Student: What surface does this minibinder cover? The target is a type III secretion protein from Pseudomonas.

Target sequence: MKLSNEQQDVLQLLAWLHLQCAKPERARVLLEVLLRADPLHRGGCRAAVVVALELGDWAGAERQCLALREAGESRPALWLCLSQAQQMAGRLEQAQASYAEYQRRKARP

Starting binder, 81 residues: MSAVEKLKKLYKKLIKQKAKDNPQLNEGDSKADGNPENLPFDLELKLKFSKKSKKLIKKEFKLGDKVRKKIYKKNGIDVNQ

A model of the two together, with the target as the first chain:
């Protein structure tokens, strides 16, 4: 399945809108279509982290955070998401390290 | 103007109104951006929605659902999922 950039923009936009309205399950369905067409879509992967966290899929959120990090995601929020997923999964030492990285990146000029 | 262009313009309006409804988004690392490709990555979505925001959200979903159905139909995806 191939989606144009414009079609991908629409699915991403709608997914984020559903997340802002506290509808993570509806966002998940849209993102499944988007990420099936382009598994490396940066905005889709970011939204998928938020969906996973809101649905309690801590392992899924962590996997997506690590994939985003490997792809070069530099936004401090990535490490905050990773820390949260790790904490909820009971990996407290890893969560502390991720949170420290979040704070270091948030402080950068 | 195409339906996608209308959808993006309406979303820009919504982002601006969301920033007015939620002043905390203008502090720290938050950015108001009308471009869907640059949507903010924000975990704390405890947002307030004024009457104006709710009207814009309703319009966005109405237009967005029509566009989504066209995308699904063109790609052989069940429009009812």
């Amino acid at each position: 399945m191939k989606l144009s950039n414009e079609q991908q923009d629409v699915l991403q936009l709608l997914a984020w809108l559903h997340l802002q309205c506290a509808k993570p399950e509806r966002a998940r369905v849209l993102l499944e279509v988007l990420l099936r067409a382009d598994p490396l879509h940066r905005g889709g992967c970011r939204a998928a982290v938020v969906v996973a966290l809101e649905l309690g899929d801590w392992a899924g959120a962590e996997r997506q955070c690590l994939a985003l990090r490997e792809a070069g995601e530099s936004r401090p929020a990535l490490w905050l998401c990773l820390s949260q997923a790790q904490q909820m999964a009971g990996r407290l030492e890893q969560a502390q390290a991720s949170y420290a990285e979040y704070q270091r990146r948030k402080a950068r000029p | 103007m195409s339906a996608v262009e209308k959808l993006k313009k309406l979303y820009k309006k919504l982002i601006k109104q969301k920033a007015k409804d939620n002043p905390q988004l203008n502090e720290g690392d938050s950015k108001a951006d009308g471009n869907p490709e640059n949507l903010p990555f924000d975990l704390e979505l405890k947002l307030k929605f004024s009457k104006k925001s709710k009207k814009l959200i309703k319009k966005e979903f109405k237009l967005g659902d029509k566009v989504r159905k066209k995308i699904y139909k063109k790609n052989g995806i069940d429009v009812n999922q």

Tutor: A mostly helical one. Two binder helices lie along the target's V10, L13, L17 and their neighbours, while the long loop between them reaches past the target's W16 toward V50, A77 and C81. Every structure and outcome we discuss is computed rather than measured.

Student: Calling the best binder so far the parent, how does the mutant L43H+L47Q compare with it?

Tutor: Predicted affinity is about level, so the parent stays. In the binder's loop, L43 only grazes the target's V50, whereas histidine rests against V50, L53 and Q84 and hydrogen-bonds to Q84. Position 47, however, loses its contact with the target's Q20. Gain and loss may cancel.

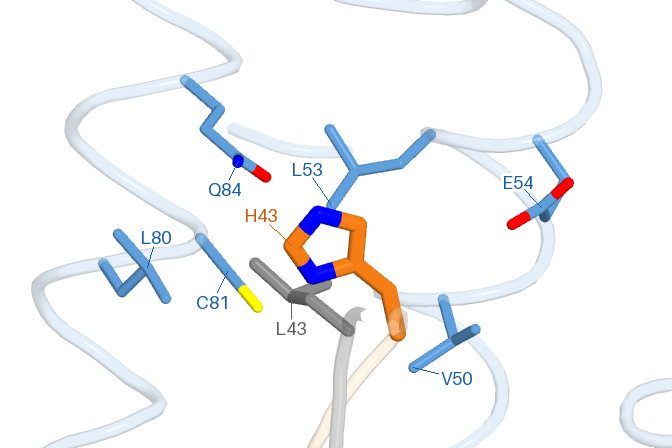
L43H beside the target's V50, L53 and Q84, with the old side chain gray, the new one orange and target residues blue. Each close-up shows one of several predicted models, with close polar atoms joined by dashes; the discussion ignores those that don't recur across predictions.

Student: What about K8G+G64M?

Tutor: It is predicted to bind far worse. Methionine in helix 2 reaches the target's L14, L17 and H18, but helix 1 loses K8's salt bridge to the target's D9, and the binder's V4 and Y11 lose packing. Glycine may loosen the helix, or methionine may crowd the interface; this pair cannot tell us which.

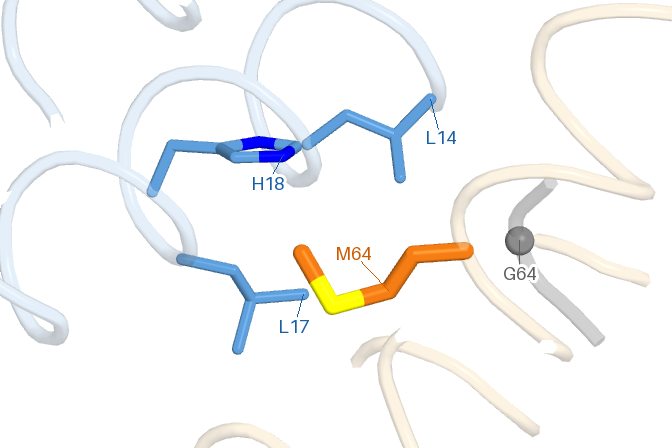
G64M with the target's L14, L17 and H18.

Student: And L14E+I77V?

Tutor: Predicted affinity falls sharply. The binder's L14, in helix 1, brushes the target's L17, while glutamate finds no lasting partner. Loop position 77 shifts from the target's M1 to V33, and several contacts with the target's Q20 disappear. A charge beside a nonpolar surface is a plausible cost, though neither edit is isolated.

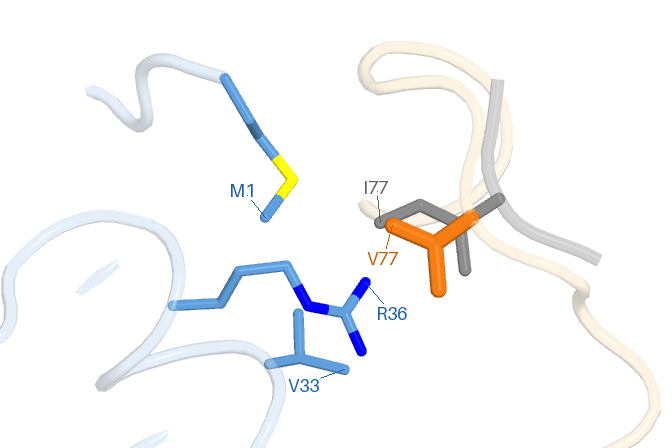
I77V near the target's M1, V33 and R36.

Student: What does F61L do alone?

Tutor: This mutant is predicted to bind worse. From helix 2, F61 spans the target's L17, H18 and C21. Leucine misses C21, and the binder's Y11 and L47 let go of the target's Q20. The site seems to need the ring's breadth as well as its nonpolar character.

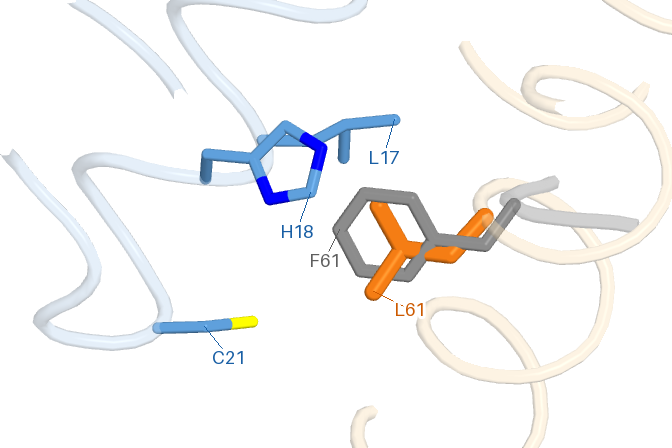
F61L against the target's L17, H18 and C21.

Student: How does Y11R+I71V fare?

Tutor: There is a large fall in predicted affinity. Arginine in helix 1 keeps tyrosine's contact with the target's L13 and adds W16, but drops the hydrogen bond to Q20. In helix 2, the shorter valine retains the target's Q7 and loses V10. The added charge, the thinner packing or both could be responsible.

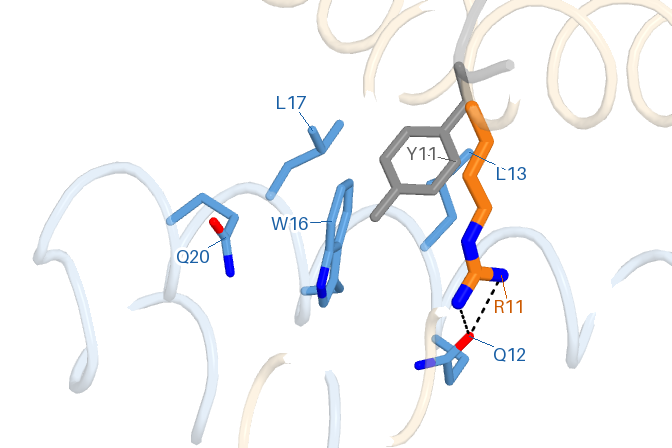
Y11R among the target's L13, W16 and Q20.

Student: What happens with F61S?

Tutor: Predicted affinity falls. Of phenylalanine's contacts with the target's L17, H18 and C21, serine keeps only a faint touch on L17. As with leucine, nearby contacts with the target's Q20 go too, supporting the idea that this patch suits a large ring.

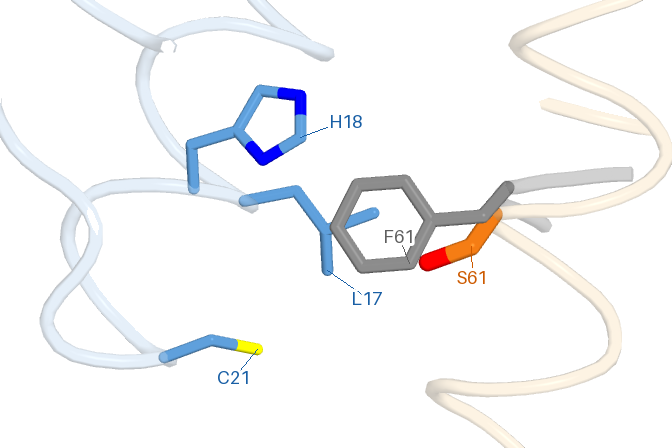
F61S with the target's L17, H18 and C21.

Student: And K18L?

Tutor: It is predicted to bind better and becomes the parent. K18, in helix 1, hydrogen-bonds to the target's Q20; leucine gives that up and only skims W16. Around it, though, the binder's I15 and L25 settle onto the target's W16, and the binder's L14 onto the target's L17. That nonpolar packing probably outweighs a hydrogen bond for which water competes.

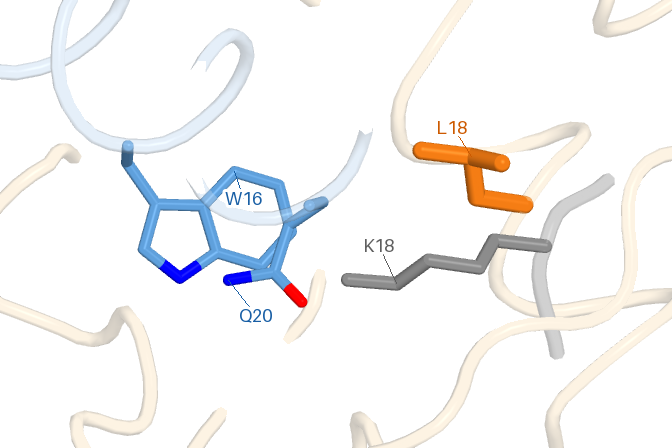
K18L near the target's W16 and Q20.

Student: With L18 in place, what does E37N+L43Y do?

Tutor: Predicted binding hardly changes, and neither edit is kept. Asparagine in the loop gives up a salt bridge to the target's R46, gaining a backbone hydrogen bond there and a hydrogen bond to Q12. Tyrosine extends leucine's footprint from the target's L53 and Q84 to L80 and C81, and hydrogen-bonds to Q84. Extra contacts need not raise predicted affinity.

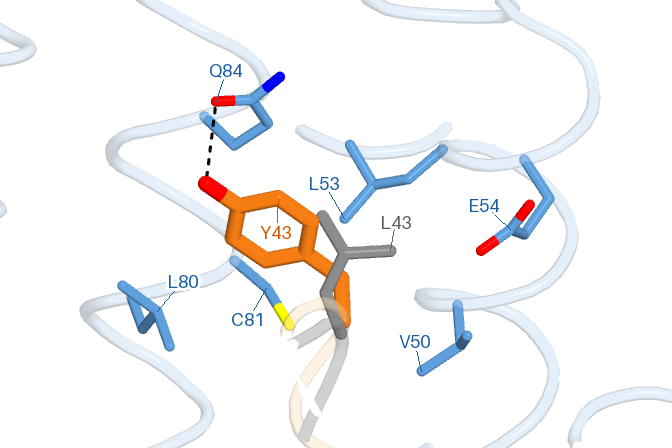
L43Y beside the target's L53, L80, C81 and Q84.

Student: How about N38W?

Tutor: The mutant is predicted to bind worse. N38, in the loop, scarcely meets the target's R75, whereas tryptophan lies against W16, R46, V49, L68 and R75. Yet the binder's L14, I15 and L25 lose the packing that came with K18L. The bulky ring seems to make room for itself at their expense.

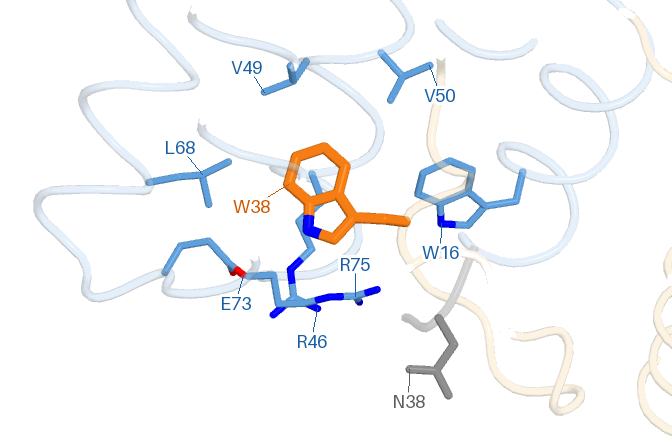
N38W among the target's W16, R46, V49, L68 and R75, with the old binder laid onto the new pose.

Student: What comes of P36S+F41H?

Tutor: A fall in predicted affinity. Both edits are in the loop. F41 nestles among the target's R46, V50, R75, A77 and L78, while the smaller, more polar histidine only brushes the arginines. Serine likewise loses most of proline's contact with the target's D9 and Q12, including a backbone hydrogen bond. Either loss could matter.

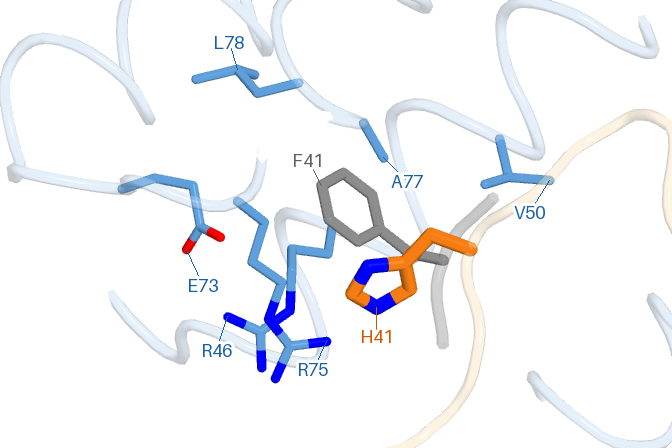
F41H with the target's R46, V50, R75, A77 and L78.

Student: And Y11F?

Tutor: Predicted affinity rises, so F11 joins L18 in the parent. Tyrosine's hydrogen bond to the target's Q20 is already absent after K18L, leaving it resting on L13. Phenylalanine covers the target's L13 and W16, and the binder's L18 closes in on W16 as well. Removing a hydroxyl with no target partner likely suits this nonpolar patch.

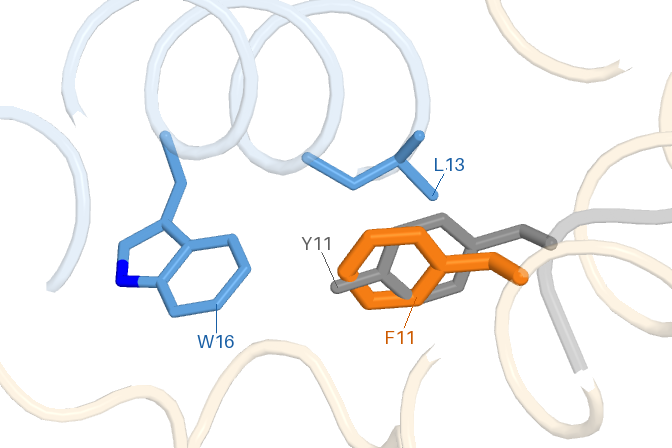
Y11F against the target's L13 and W16.

Student: What does E60V change?

Tutor: Very little in predicted affinity, and the parent stands. Glutamate and valine both lean on the target's L17 from helix 2, so the charge appears dispensable.

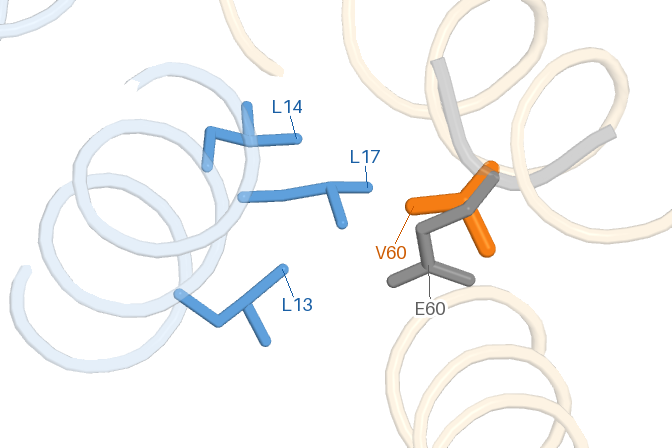
E60V beside the target's L13, L14 and L17.

Student: How does V4N+Q81Y compare?

Tutor: It is predicted to bind much worse. Asparagine in helix 1 abandons valine's contact with the target's V10, which the binder's I71 also loses. At the binder's tail, tyrosine keeps glutamine's contact with the target's V29 and adds R26. Uncovering V10 is a reasonable suspect, but the edits are not separated.

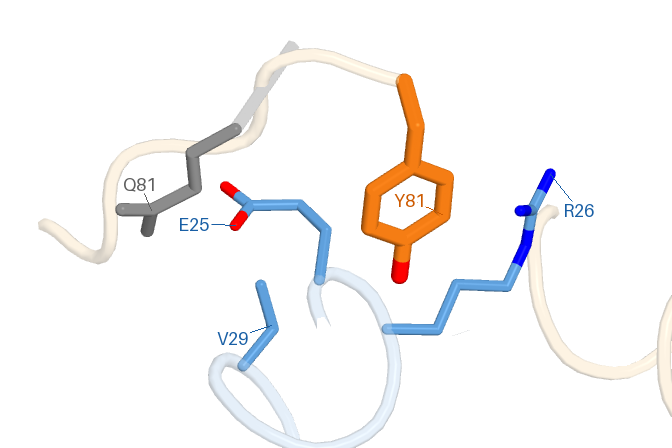
Q81Y near the target's E25, R26 and V29, with the old binder laid onto the new pose.

Student: What about E44Q?

Tutor: Predicted affinity holds roughly steady, and the edit is not kept. This loop position still lies against the target's L80 but loses its hydrogen bond to Y102, which apparently contributes little.

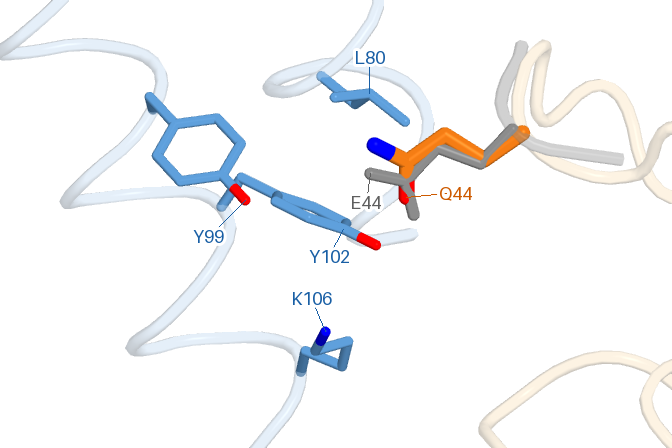
E44Q with the target's L80 and Y102.

Student: And F11H+I71N?

Tutor: Predicted affinity falls steeply. In the parent, F11 covers the target's L13 and W16, and I71 the target's Q7 and V10. The mutant cannot be placed reliably on the target, so its contacts are unknown. Making a nonpolar contact residue polar in each helix may remove too much support.

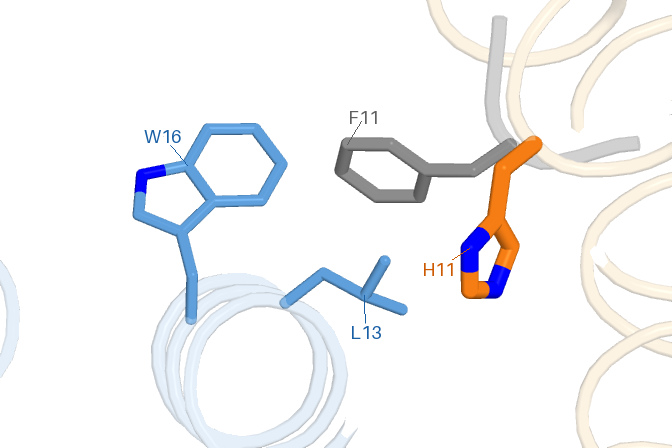
F11H near the target's L13 and W16, with the mutant laid onto the parent's pose.

Student: How does L43P+E60V fare?

Tutor: It is predicted to bind better, and both edits enter the parent. Proline shifts loop position 43 from the target's L53 and Q84 to L80, C81 and Q84, and the binder's E44 gains a hydrogen bond to Q84. Position 60 stays on the target's L17. Since E60V alone is about neutral, the gain probably comes from proline, perhaps by stiffening the loop, although it could depend on the pairing.

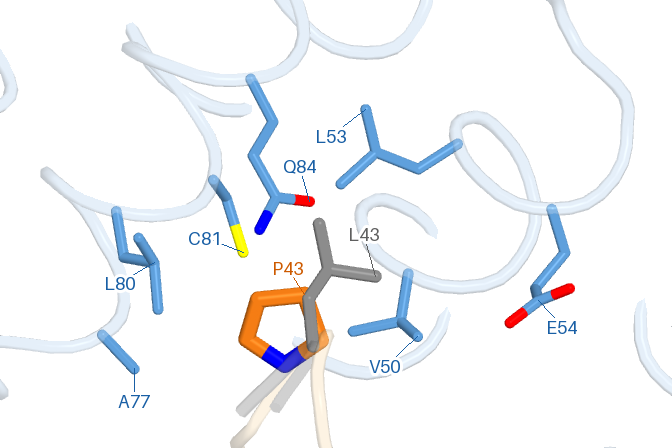
L43P among the target's L53, L80, C81 and Q84.

Student: What does Q81L do?

Tutor: It leaves predicted binding about the same, so the parent is unchanged. Glutamine only grazes the target's V29, V33 and R36. Leucine sits against V29 and V33 and makes a backbone hydrogen bond with R26, while the binder's N75 leaves the target's M1. A chain end may be too mobile to profit from such contacts.

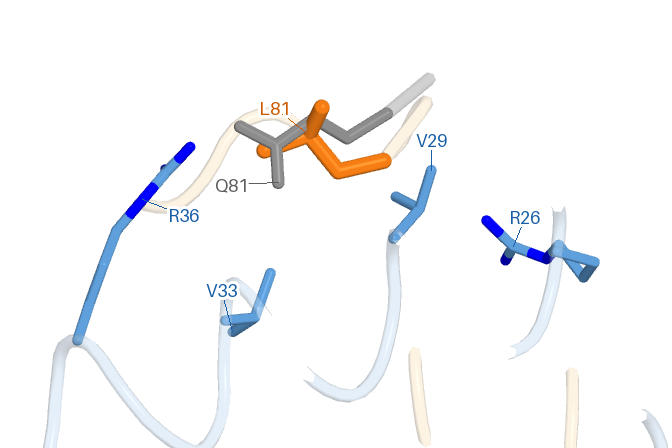
Q81L beside the target's R26, V29, V33 and R36.

Student: Which design is best overall?

Tutor: The one carrying Y11F+K18L+L43P+E60V. It is predicted to bind far better than the start, with a confidently modelled interface.

Final binder: MSAVEKLKKLFKKLIKQLAKDNPQLNEGDSKADGNPENLPFDPELKLKFSKKSKKLIKKVFKLGDKVRKKIYKKNGIDVNQ

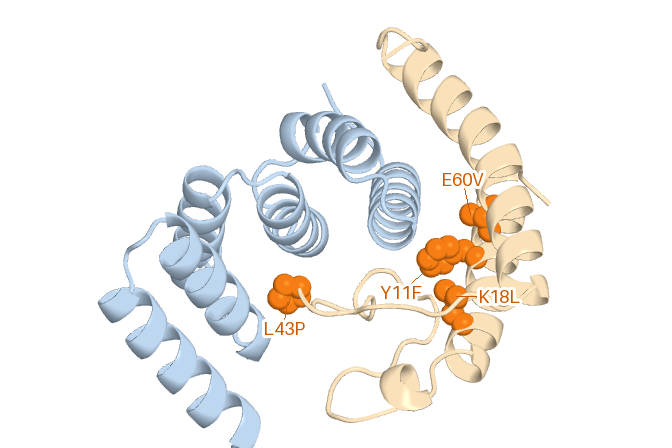
The whole final complex, with the target pale blue, the binder pale orange and side chains that differ from the start as orange spheres.

Student: So what does this target want from a binder?

Tutor: The predictions favor nonpolar cover along the target's V10, L13, W16 and L17. In binder helix 1, that means phenylalanine at 11 and leucine at 18, supported by L14 and I15. The binder's V4 and I71 cover the target's V10, while K8 pairs with the target's D9, though edits at those positions come only in pairs. In helix 2, phenylalanine at 61 is favored over leucine or serine.

In the binder's loop, they favor keeping P36 and F41, with proline at 43 against the target's L80, C81 and Q84, seen together with V60 in helix 2. Binder positions 44, 60 and 81 tolerate glutamine, valine and leucine respectively.

They disfavor tryptophan at 38, and mutants that put charged or polar residues at 4, 11, 14, 41 or 71, again on evidence from paired edits. A new contact is best judged alongside the packing it displaces elsewhere.